Q: The target is large ribosomal subunit protein uL13, with this sequence: MNKTSVPSIDSIDRQWYLVDAENQTLGRLATEVASVLRGKNKASFTPHLDTGDFVIVVNADKIRVSGKKPQQKLYRRHSGRPGGMKVETFEHLQERLPERIVEKAIKGMLPHNALGRQLFRKLKVYKGTEHPHAAQQPKTLQLDPAASAQ

The starting minibinder is: PSEGENVNIKVYVYDFEFDGEEYIMVIVIVYNPDNPEEEPQVYALTFKKDDPDREKKLEEFFEKMKEEGVSKIDVKVIREIVYELVEEILNQ

Computed backbone of the complex, before any changes:
Amino acid sequence: MNKTSVPSIDSIDRQWYLVDAENQTLGRLATEVASVLRGKNKASFTPHLDTGDFVIVVNADKIRVSGKKPQQKLYRRHSGRPGGMKVETFEHLQERLPERIVEKAIKGMLPHNALGRQLFRKLKVYKGTEHPHAAQQPKTLQLDPAASAQ
Amino acid sequence: PSEGENVNIKVYVYDFEFDGEEYIMVIVIVYNPDNPEEEPQVYALTFKKDDPDREKKLEEFFEKMKEEGVSKIDVKVIREIVYELVEEILNQ
């Protein structure tokens, strides 16, 4: 009988975490959240099973996109239409589609297969501070660069 | 004044550090100039700076854009820009 390192999927204890995106950078947040969704820091982790936890992200509209040396480039194509489409700043797009940007950044760090799609379903992203998951008693996860110190 | 300039594609590339490792994040935003009311398509990919599979992950990323309906011409432009910006970061 084998019961030590690969539990059945139905017996996995899953925690709900709450992450506040305000004043966090997109890359760091996406990396940490993807790790939690995968369950990589849990004793039950295996690379082919969904052993991870649920993550709620709030204040998605307040995420920052900045790093050490950000680079950007714009491509403009003439369509022959007068006026055309106005340039939208990243900040304006973030106000309009904040959940989408956070979701895509996190999804891009998950496996591109059925497992990754399962993990992605445990991610819940919200604009603003409200979310409908109070019954799950989520535990606040602090995103701190020093938290990786041992 | 350059306000109101039309943009079909925006590419952002930046590096960051997490848990002792250095990463590069690529964000591509594709606007539909024929229907400006349509939400833009957003794509993101993150990889370690020293990832030996970096090019494979990038090519899968571009293939996903083609599968989701981004034109072959736009994907070719996106690929060129992404490699240019990633290379700039790697050579700093």
């Amino acid at each position: 009988m084998n019961k030590t390192s690969v539990p059945s999927i139905d017996s996995i204890d899953r925690q709900w975490y709450l992450v506040d995106a305000e004043n966090q950078t997109l890359g760091r947040l996406a990396t940490e959240v993807a790790s939690v969704l995968r369950g990589k820091n849990k004793a039950s982790f295996t690379p082919h099973l969904d052993t991870g936890d649920f993550v709620i992200v709030v204040n998605a509209d307040k995420i920052r996109v900045s790093g050490k040396k950000p680079q950007q480039k714009l491509y403009r194509r003439h369509s022959g239409r007068p006026g055309g489409m106005k340039v939208e700043t990243f900040e304006h797009l973030q106000e309009r589609l904040p959940e989408r940007i956070v979701e895509k950044a996190i999804k891009g760090m998950l496996p591109h297969n059925a497992l990754g799609r399962q993990l992605f379903r445990k991610l819940k992203v919200y604009k603003g501070t409200e979310h409908p998951h109070a019954a799950q008693q989520p535990k606040t996860l602090q995103l701190d660069p020093a938290a990786s110190a041992q | 004044p350059s306000e109101g300039e039309n943009v079909n594609i925006k590419v952002y590339v930046y590096d960051f550090e997490f848990d002792g490792e250095e990463y590069i994040m690529v964000i591509v935003i594709v606007y539909n100039p024929d229907n400006p009311e349509e939400e833009p398509q957003v794509y993101a990919l993150t990889f370690k700076k020293d990832d030996p599979d970096r090019e494979k992950k990038l090519e899968e990323f571009f293939e996903k854009m083609k599968e989701e309906g981004v034109s072959k011409i736009d994907v070719k432009v996106i690929r060129e820009i992404v490699y240019e910006l990633v290379e700039e970061i790697l050579n700093q």

A: Every structure and outcome here is computed, so each verdict rests on a predicted interface rather than a laboratory measurement.

Q: What happens when the binder takes glutamate 39 to arginine, serine 71 to tyrosine, aspartate 74 to asparagine and glutamate 84 to alanine?

A: Predicted affinity decreases sharply, and the variant cannot be placed reliably. In the parent, loop residue Glu39 and helix residues Asp74 and Glu84 form salt bridges with target Arg100, Arg77 and Lys73, while loop residue Ser71 only grazes Arg77. Losing those acids against a basic surface is a plausible cause.

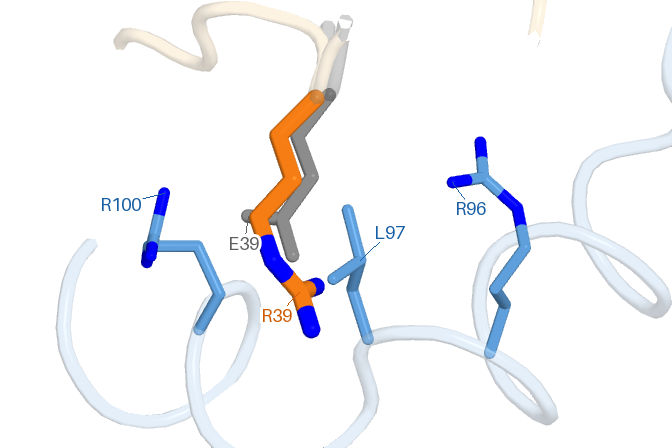
Glutamate 39 to arginine, overlaid on the parent's pose near Arg96, Leu97 and Arg100, with the old side chain gray, the new orange and target residues blue. Each close-up shows one of several predicted models, with close polar atoms joined by dashes; only those that persist from model to model count as bonds in the text.

Q: And tyrosine 14 to tryptophan, aspartate 15 to tyrosine and valine 42 to isoleucine?

A: The modelled interface deteriorates badly, leaving no trustworthy pose. In the parent's first strand, Tyr14 rests against target Val65, Ser66 and Pro70, and Asp15 against Lys68. Third-strand Val42 meets target Arg100 and Lys104. Each replacement is larger, so crowding is possible.

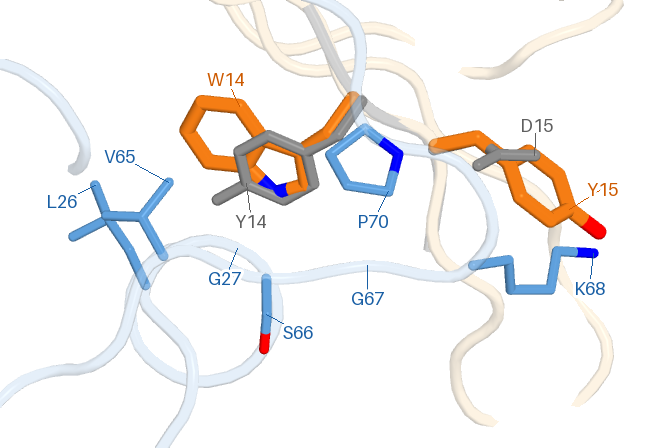
Tyrosine 14 to tryptophan and aspartate 15 to tyrosine, overlaid on the parent's pose near target Val65, Lys68 and Pro70.

Q: What about aspartate 15 to serine alone?

A: This is predicted to impair binding severely, with the pose uncertain. The parent's Asp15 hydrogen-bonds to the backbone of target Lys68 and Lys69. Serine is shorter and neutral, and may suit this positive loop less well.

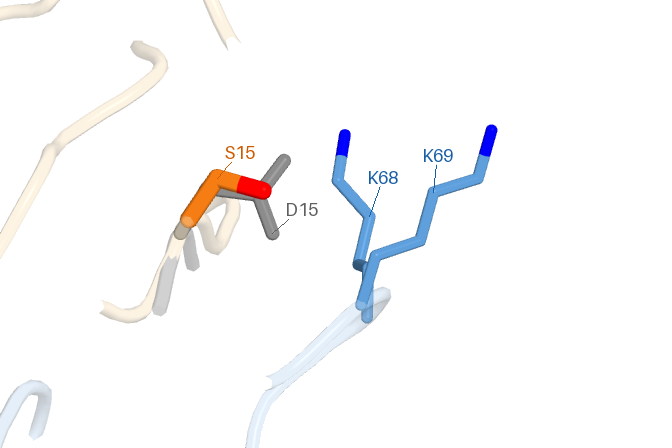
Aspartate 15 to serine, overlaid on the parent's pose beside target Lys68 and Lys69.

Q: How do asparagine 8 to glutamine, valine 11 to histidine, proline 40 to lysine and leucine 45 to histidine fare?

A: Predicted affinity decreases, and no dependable pose emerges. The parent's first-strand Asn8 and Val11 pair backbone to backbone with target Tyr75 and Lys73, and loop residue Pro40 touches target Leu93 and Leu97. Third-strand Leu45 has no lasting contact. The swaps might disturb strand pairing or hydrophobic packing.

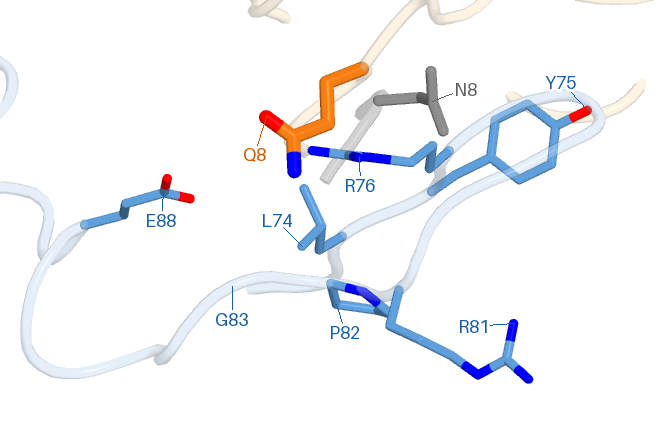
Asparagine 8 to glutamine, near target Leu74, Tyr75 and Arg76.

Q: What does aspartate 15 to valine do?

A: It is predicted to impair binding greatly, again without a reliable pose. Valine offers neither charge nor side-chain hydrogen bonds to the target's Lys68 loop. Since small polar serine also fares poorly, the carboxylate itself probably matters.

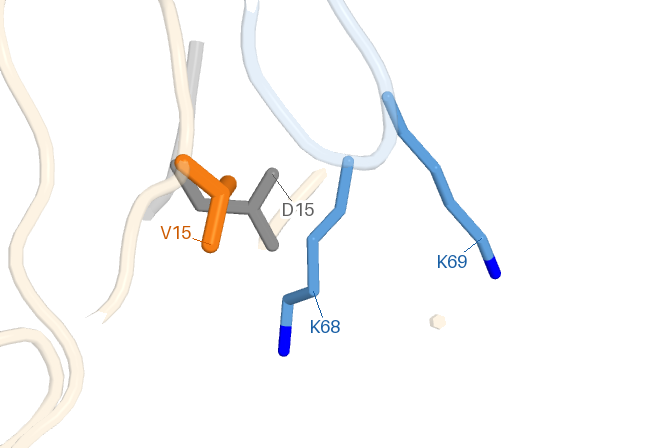
Aspartate 15 to valine, overlaid on the parent's pose beside target Lys68 and Lys69.

Q: And valine 7 to lysine, glutamate 17 to arginine and glutamate 22 to glycine?

A: Predicted affinity decreases steeply, and the placement is unresolved. In the parent's first strand, Val7 brushes target Arg76 and the Glu17 backbone bonds to target Arg28. Second-strand Glu22 forms a salt bridge with target Lys68. All these swaps make the binder more positive, which may repel those residues.

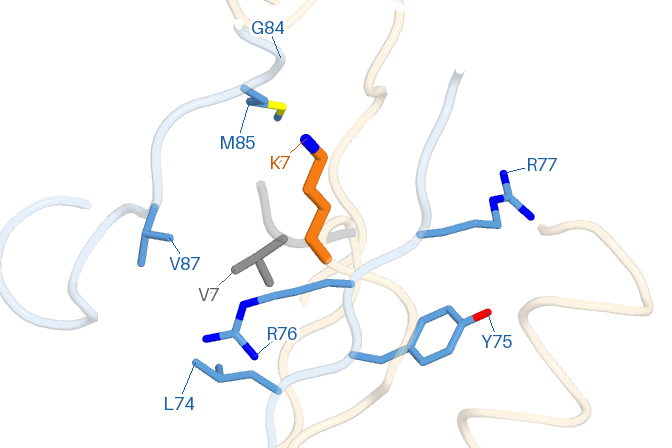
Valine 7 to lysine, overlaid on the parent's pose near target Tyr75, Arg76 and Met85.

Q: What about tyrosine 12 to arginine, tyrosine 31 to isoleucine and alanine 44 to asparagine?

A: The modelled interface deteriorates greatly, with no credible pose. Across the parent's sheet, Tyr12 lies against target Gln72 and Phe90, Tyr31 against Glu88, and Ala44 against Lys104 and Ala105. Lost aromatic packing could be responsible, but no swap is isolated.

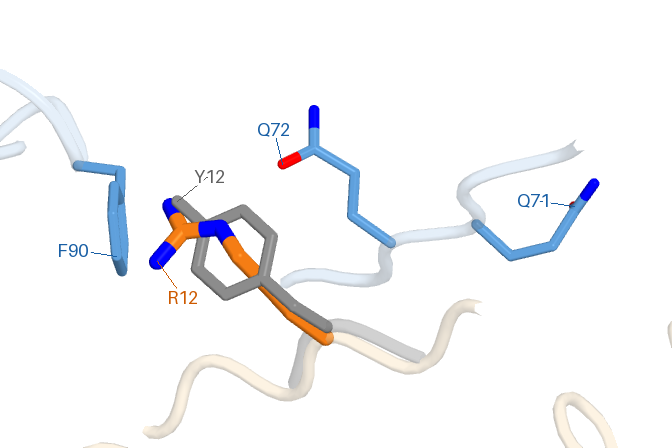
Tyrosine 12 to arginine, overlaid on the parent's pose near target Gln71, Gln72 and Phe90.

Q: How does proline 36 to leucine fare?

A: Predicted affinity is essentially unchanged. This loop proline has no persistent target contact, and leucine only skims target Glu88 and Arg96, probably burying too little to matter. The parent stays.

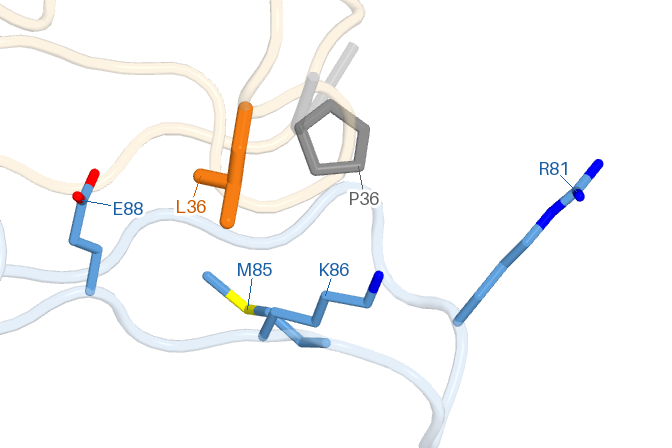
Proline 36 to leucine, near target Met85, Lys86 and Glu88.

Q: And glycine 4 to phenylalanine?

A: The swap is predicted to impair binding, and the pose becomes doubtful. Gly4 sits in the binder's opening loop with no steady hold on the target, so contacts do not explain this result.

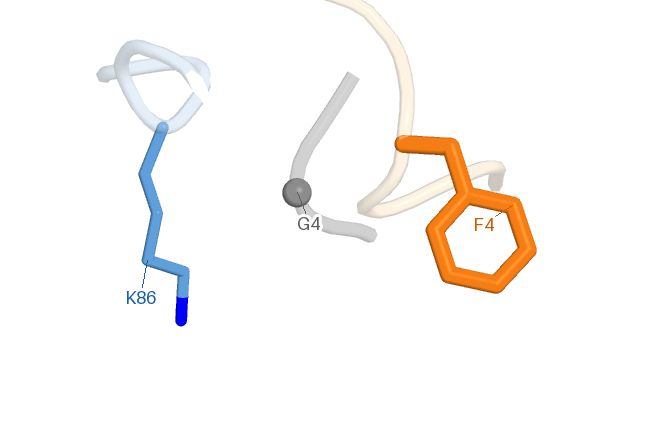
Glycine 4 to phenylalanine, overlaid on the parent's pose near target Lys86.

Q: What comes of glutamate 5 to aspartate, phenylalanine 18 to histidine, tyrosine 31 to valine and isoleucine 81 to glutamine?

A: A large decrease in predicted affinity, with no convincing pose. In the parent, loop residue Glu5 forms a salt bridge with target Arg76, strand residues Phe18 and Tyr31 contact target Thr31, Glu32 and Glu88, and helix residue Ile81 leans on target Lys73. With so much altered, the cause stays open.

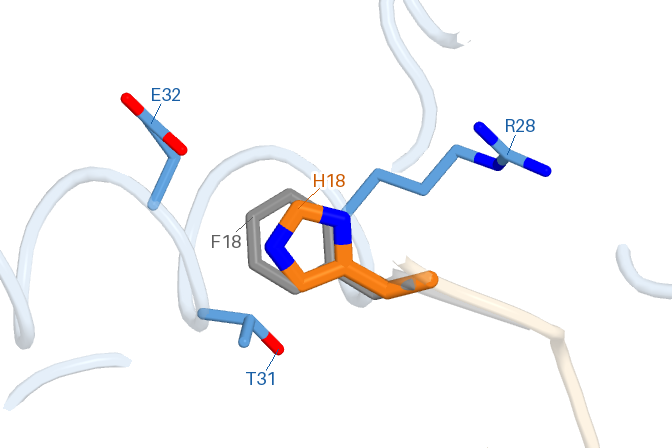
Phenylalanine 18 to histidine, overlaid on the parent's pose near target Arg28, Thr31 and Glu32.

Q: What about proline 33 to tyrosine?

A: The modelled interface fares about the same. Unlike the loop proline, tyrosine reaches target Met85 and Lys86, hydrogen-bonding to the latter's backbone. Elsewhere, binder Asn6 gains bonds to target Ser79, while binder Lys10 loses its bond to target Glu88. The extra contacts bring no clear advantage, so the parent stays.

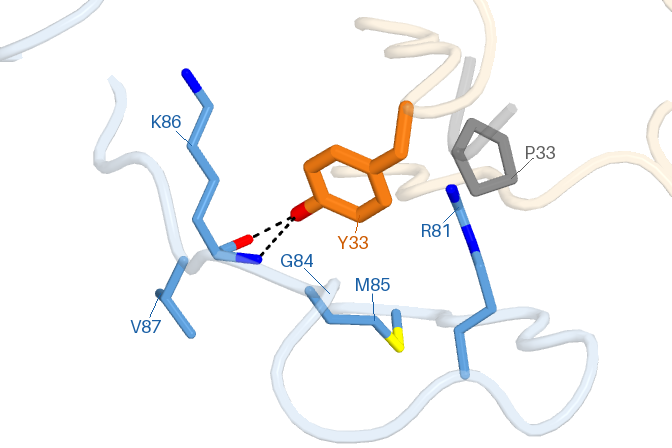
Proline 33 to tyrosine, near target Met85 and Lys86.

Q: And lysine 10 to arginine, isoleucine 27 to valine, aspartate 34 to asparagine and alanine 44 to glycine?

A: Predicted affinity decreases, and the pose is unreliable. The parent's first-strand Lys10 lies on target Leu74, second-strand Ile27 grazes target Leu26 and Val65, and loop residue Asp34 has no steady partner. Shrinking Ile27 and Ala44 may loosen packing, and glycine often destabilizes strands.

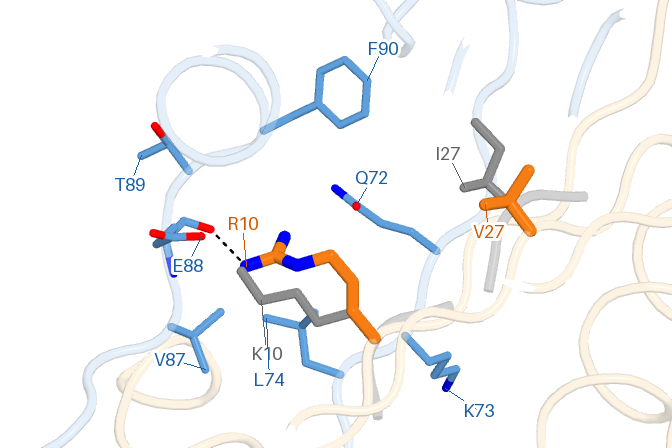
Lysine 10 to arginine and isoleucine 27 to valine, near target Leu74, Glu88 and Phe90.

Q: What does tyrosine 12 to phenylalanine do?

A: It is predicted to improve binding, and this variant becomes the parent. The first-strand ring keeps its contacts with target Gln72 and Phe90 and adds Val65. Nearby, binder Lys10 gains a hydrogen bond to Gln72. Dropping the hydroxyl probably lets the ring settle into a largely nonpolar site.

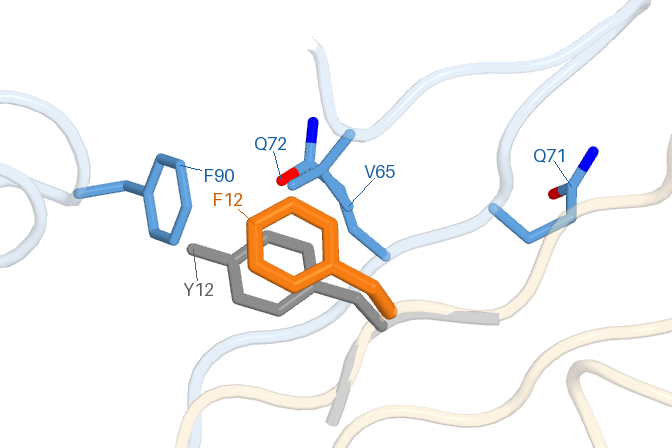
Tyrosine 12 to phenylalanine, among target Val65, Gln72 and Phe90.

Q: How about lysine 10 to leucine, tyrosine 14 to phenylalanine and phenylalanine 18 to histidine?

A: The modelled interface improves greatly, making this the new parent. All three lie along the first strand. Leu10 gives up lysine's bond to target Gln72, keeps Leu74 and adds Phe90 and Leu93. Phe14 loses tyrosine's bond to the target's Gly27 backbone, but keeps Val65 and Pro70 and reaches Leu26. His18 stays against target Thr31 and Glu32 and adds a hydrogen bond to Glu32.

Better hydrophobic matching is a likely reason, though the credit cannot be divided. His18 also appears in an earlier variant with much lower predicted affinity, so it guarantees nothing.

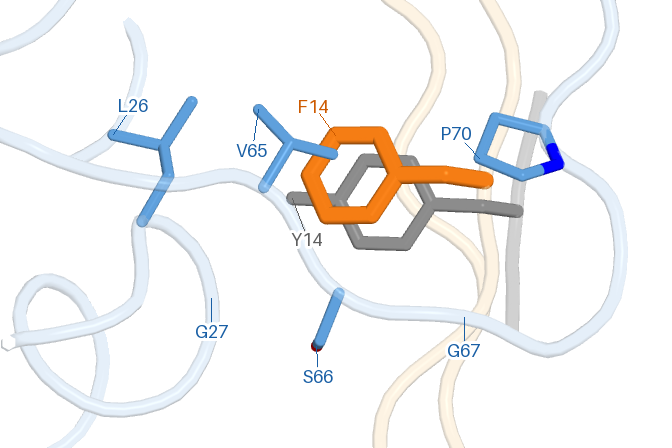
Tyrosine 14 to phenylalanine, near target Leu26, Val65 and Pro70.

Q: And asparagine 6 to aspartate, isoleucine 73 to glutamate, aspartate 74 to glutamate and valine 82 to threonine?

A: Predicted affinity increases, and all four swaps carry forward. In the opening loop, Asp6 keeps hydrogen bonds to target Ser79 and trades Arg81 and Met85 for His78. In the second helix, Glu74 preserves the salt bridge with target Arg77, while positions 73 and 82 have no steady contact before or after. The contacts explain little, but added negative charge may suit this basic target.

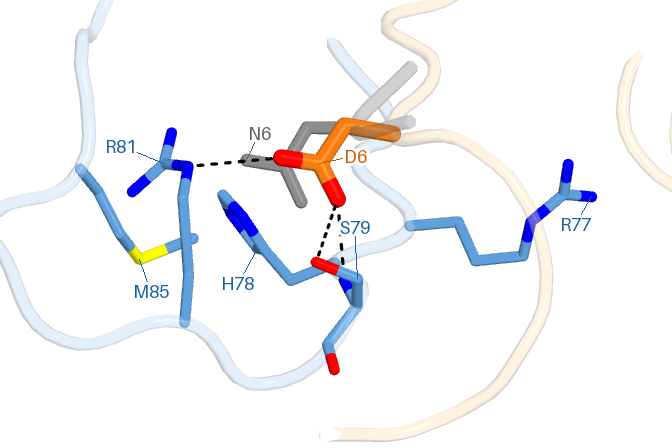
Asparagine 6 to aspartate, near target His78, Ser79 and Arg81.

Q: What happens with proline 1 to phenylalanine, leucine 85 to tyrosine and glutamate 88 to aspartate?

A: Together they are predicted to impair binding severely. Position 1 stays free of lasting contact. In the second helix, Tyr85 keeps leucine's contacts with target Gln71 and Gln72 and adds hydrogen bonds to the Gln72 and Lys73 backbone, while the shorter Asp88 nearly loses Gln71. Binder Val7 and Val11 lose their backbone pairing with target Arg77 and Lys73, suggesting that tyrosine competes for the strand edge.

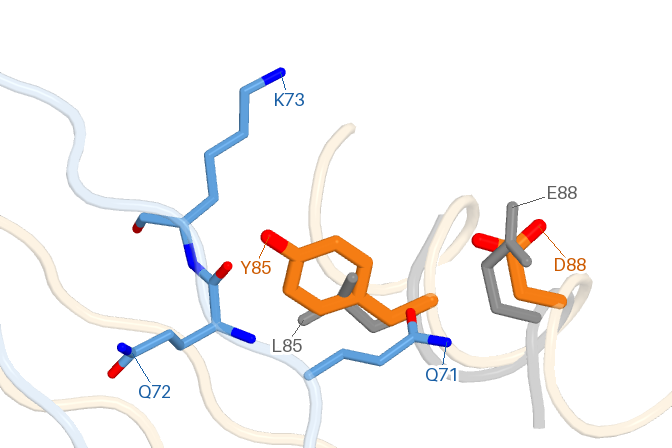
Leucine 85 to tyrosine and glutamate 88 to aspartate, beside target Gln71, Gln72 and Lys73.

Q: And proline 33 to serine, proline 40 to glutamate and alanine 44 to tyrosine?

A: The modelled interface deteriorates sharply. Ser33, like the proline, has no steady contact. Glu40 exchanges packing on target Leu97 for a salt bridge with Lys104. Where Ala44 only brushes the target helix, tyrosine presses on Lys107, Gly108 and His112. The binder shifts, losing bonds from its Asp6 and Val7 to target Ser79 and Arg77. The bulky ring may push it out of position.

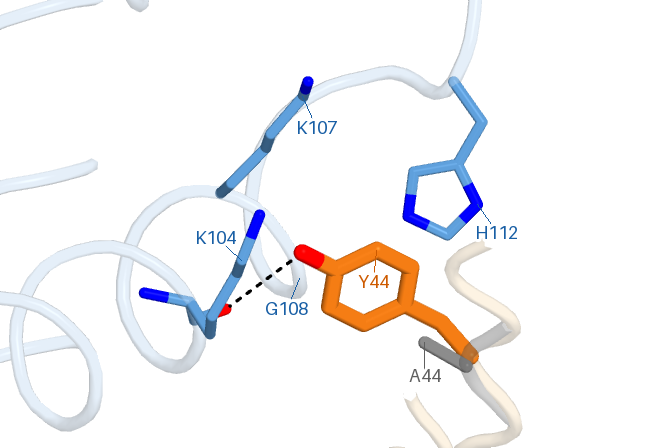
Alanine 44 to tyrosine, with the parent overlaid on the new pose, near target Lys104, Lys107, Gly108 and His112.

Q: Which design is best overall?

A: The parent carrying Asp6, Leu10, Phe12, Phe14, His18, Glu73, Glu74 and Thr82, with a confidently modelled interface and far higher predicted affinity than the start: PSEGEDVNILVFVFDFEHDGEEYIMVIVIVYNPDNPEEEPQVYALTFKKDDPDREKKLEEFFEKMKEEGVSKEEVKVIREITYELVEEILNQ

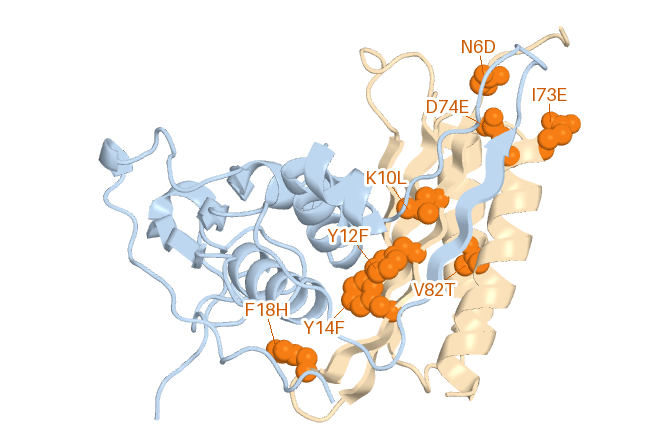
The final complex, with the target pale blue, the binder pale orange and side chains differing from the start as orange spheres.

Q: What does this target want from a binder?

A: The predictions favor an edge strand whose Val7, Ile9, Val11 and Val13 pair with the backbone of target Arg77, Tyr75, Lys73 and Gln71. Alongside, they favor nonpolar side chains, namely binder Leu10, Phe12 and Phe14, covering target Leu26, Val65, Pro70, Leu74, Phe90 and Leu93. Only Phe12 has its predicted benefit shown alone.

Around that core, they favor aspartate at binder position 15 beside the Lys68 loop, and acids at 39, 74 and 84 facing target Arg100, Arg77 and Lys73. Binder Asp6 and His18 supply hydrogen bonds to target Ser79 and Glu32.

The predictions argue against replacing Asp15 and, less certainly because the swaps are grouped, against added positive charge or bulky rings at 44 and 85. New contacts appear to be worth little when they cost the strand pairing.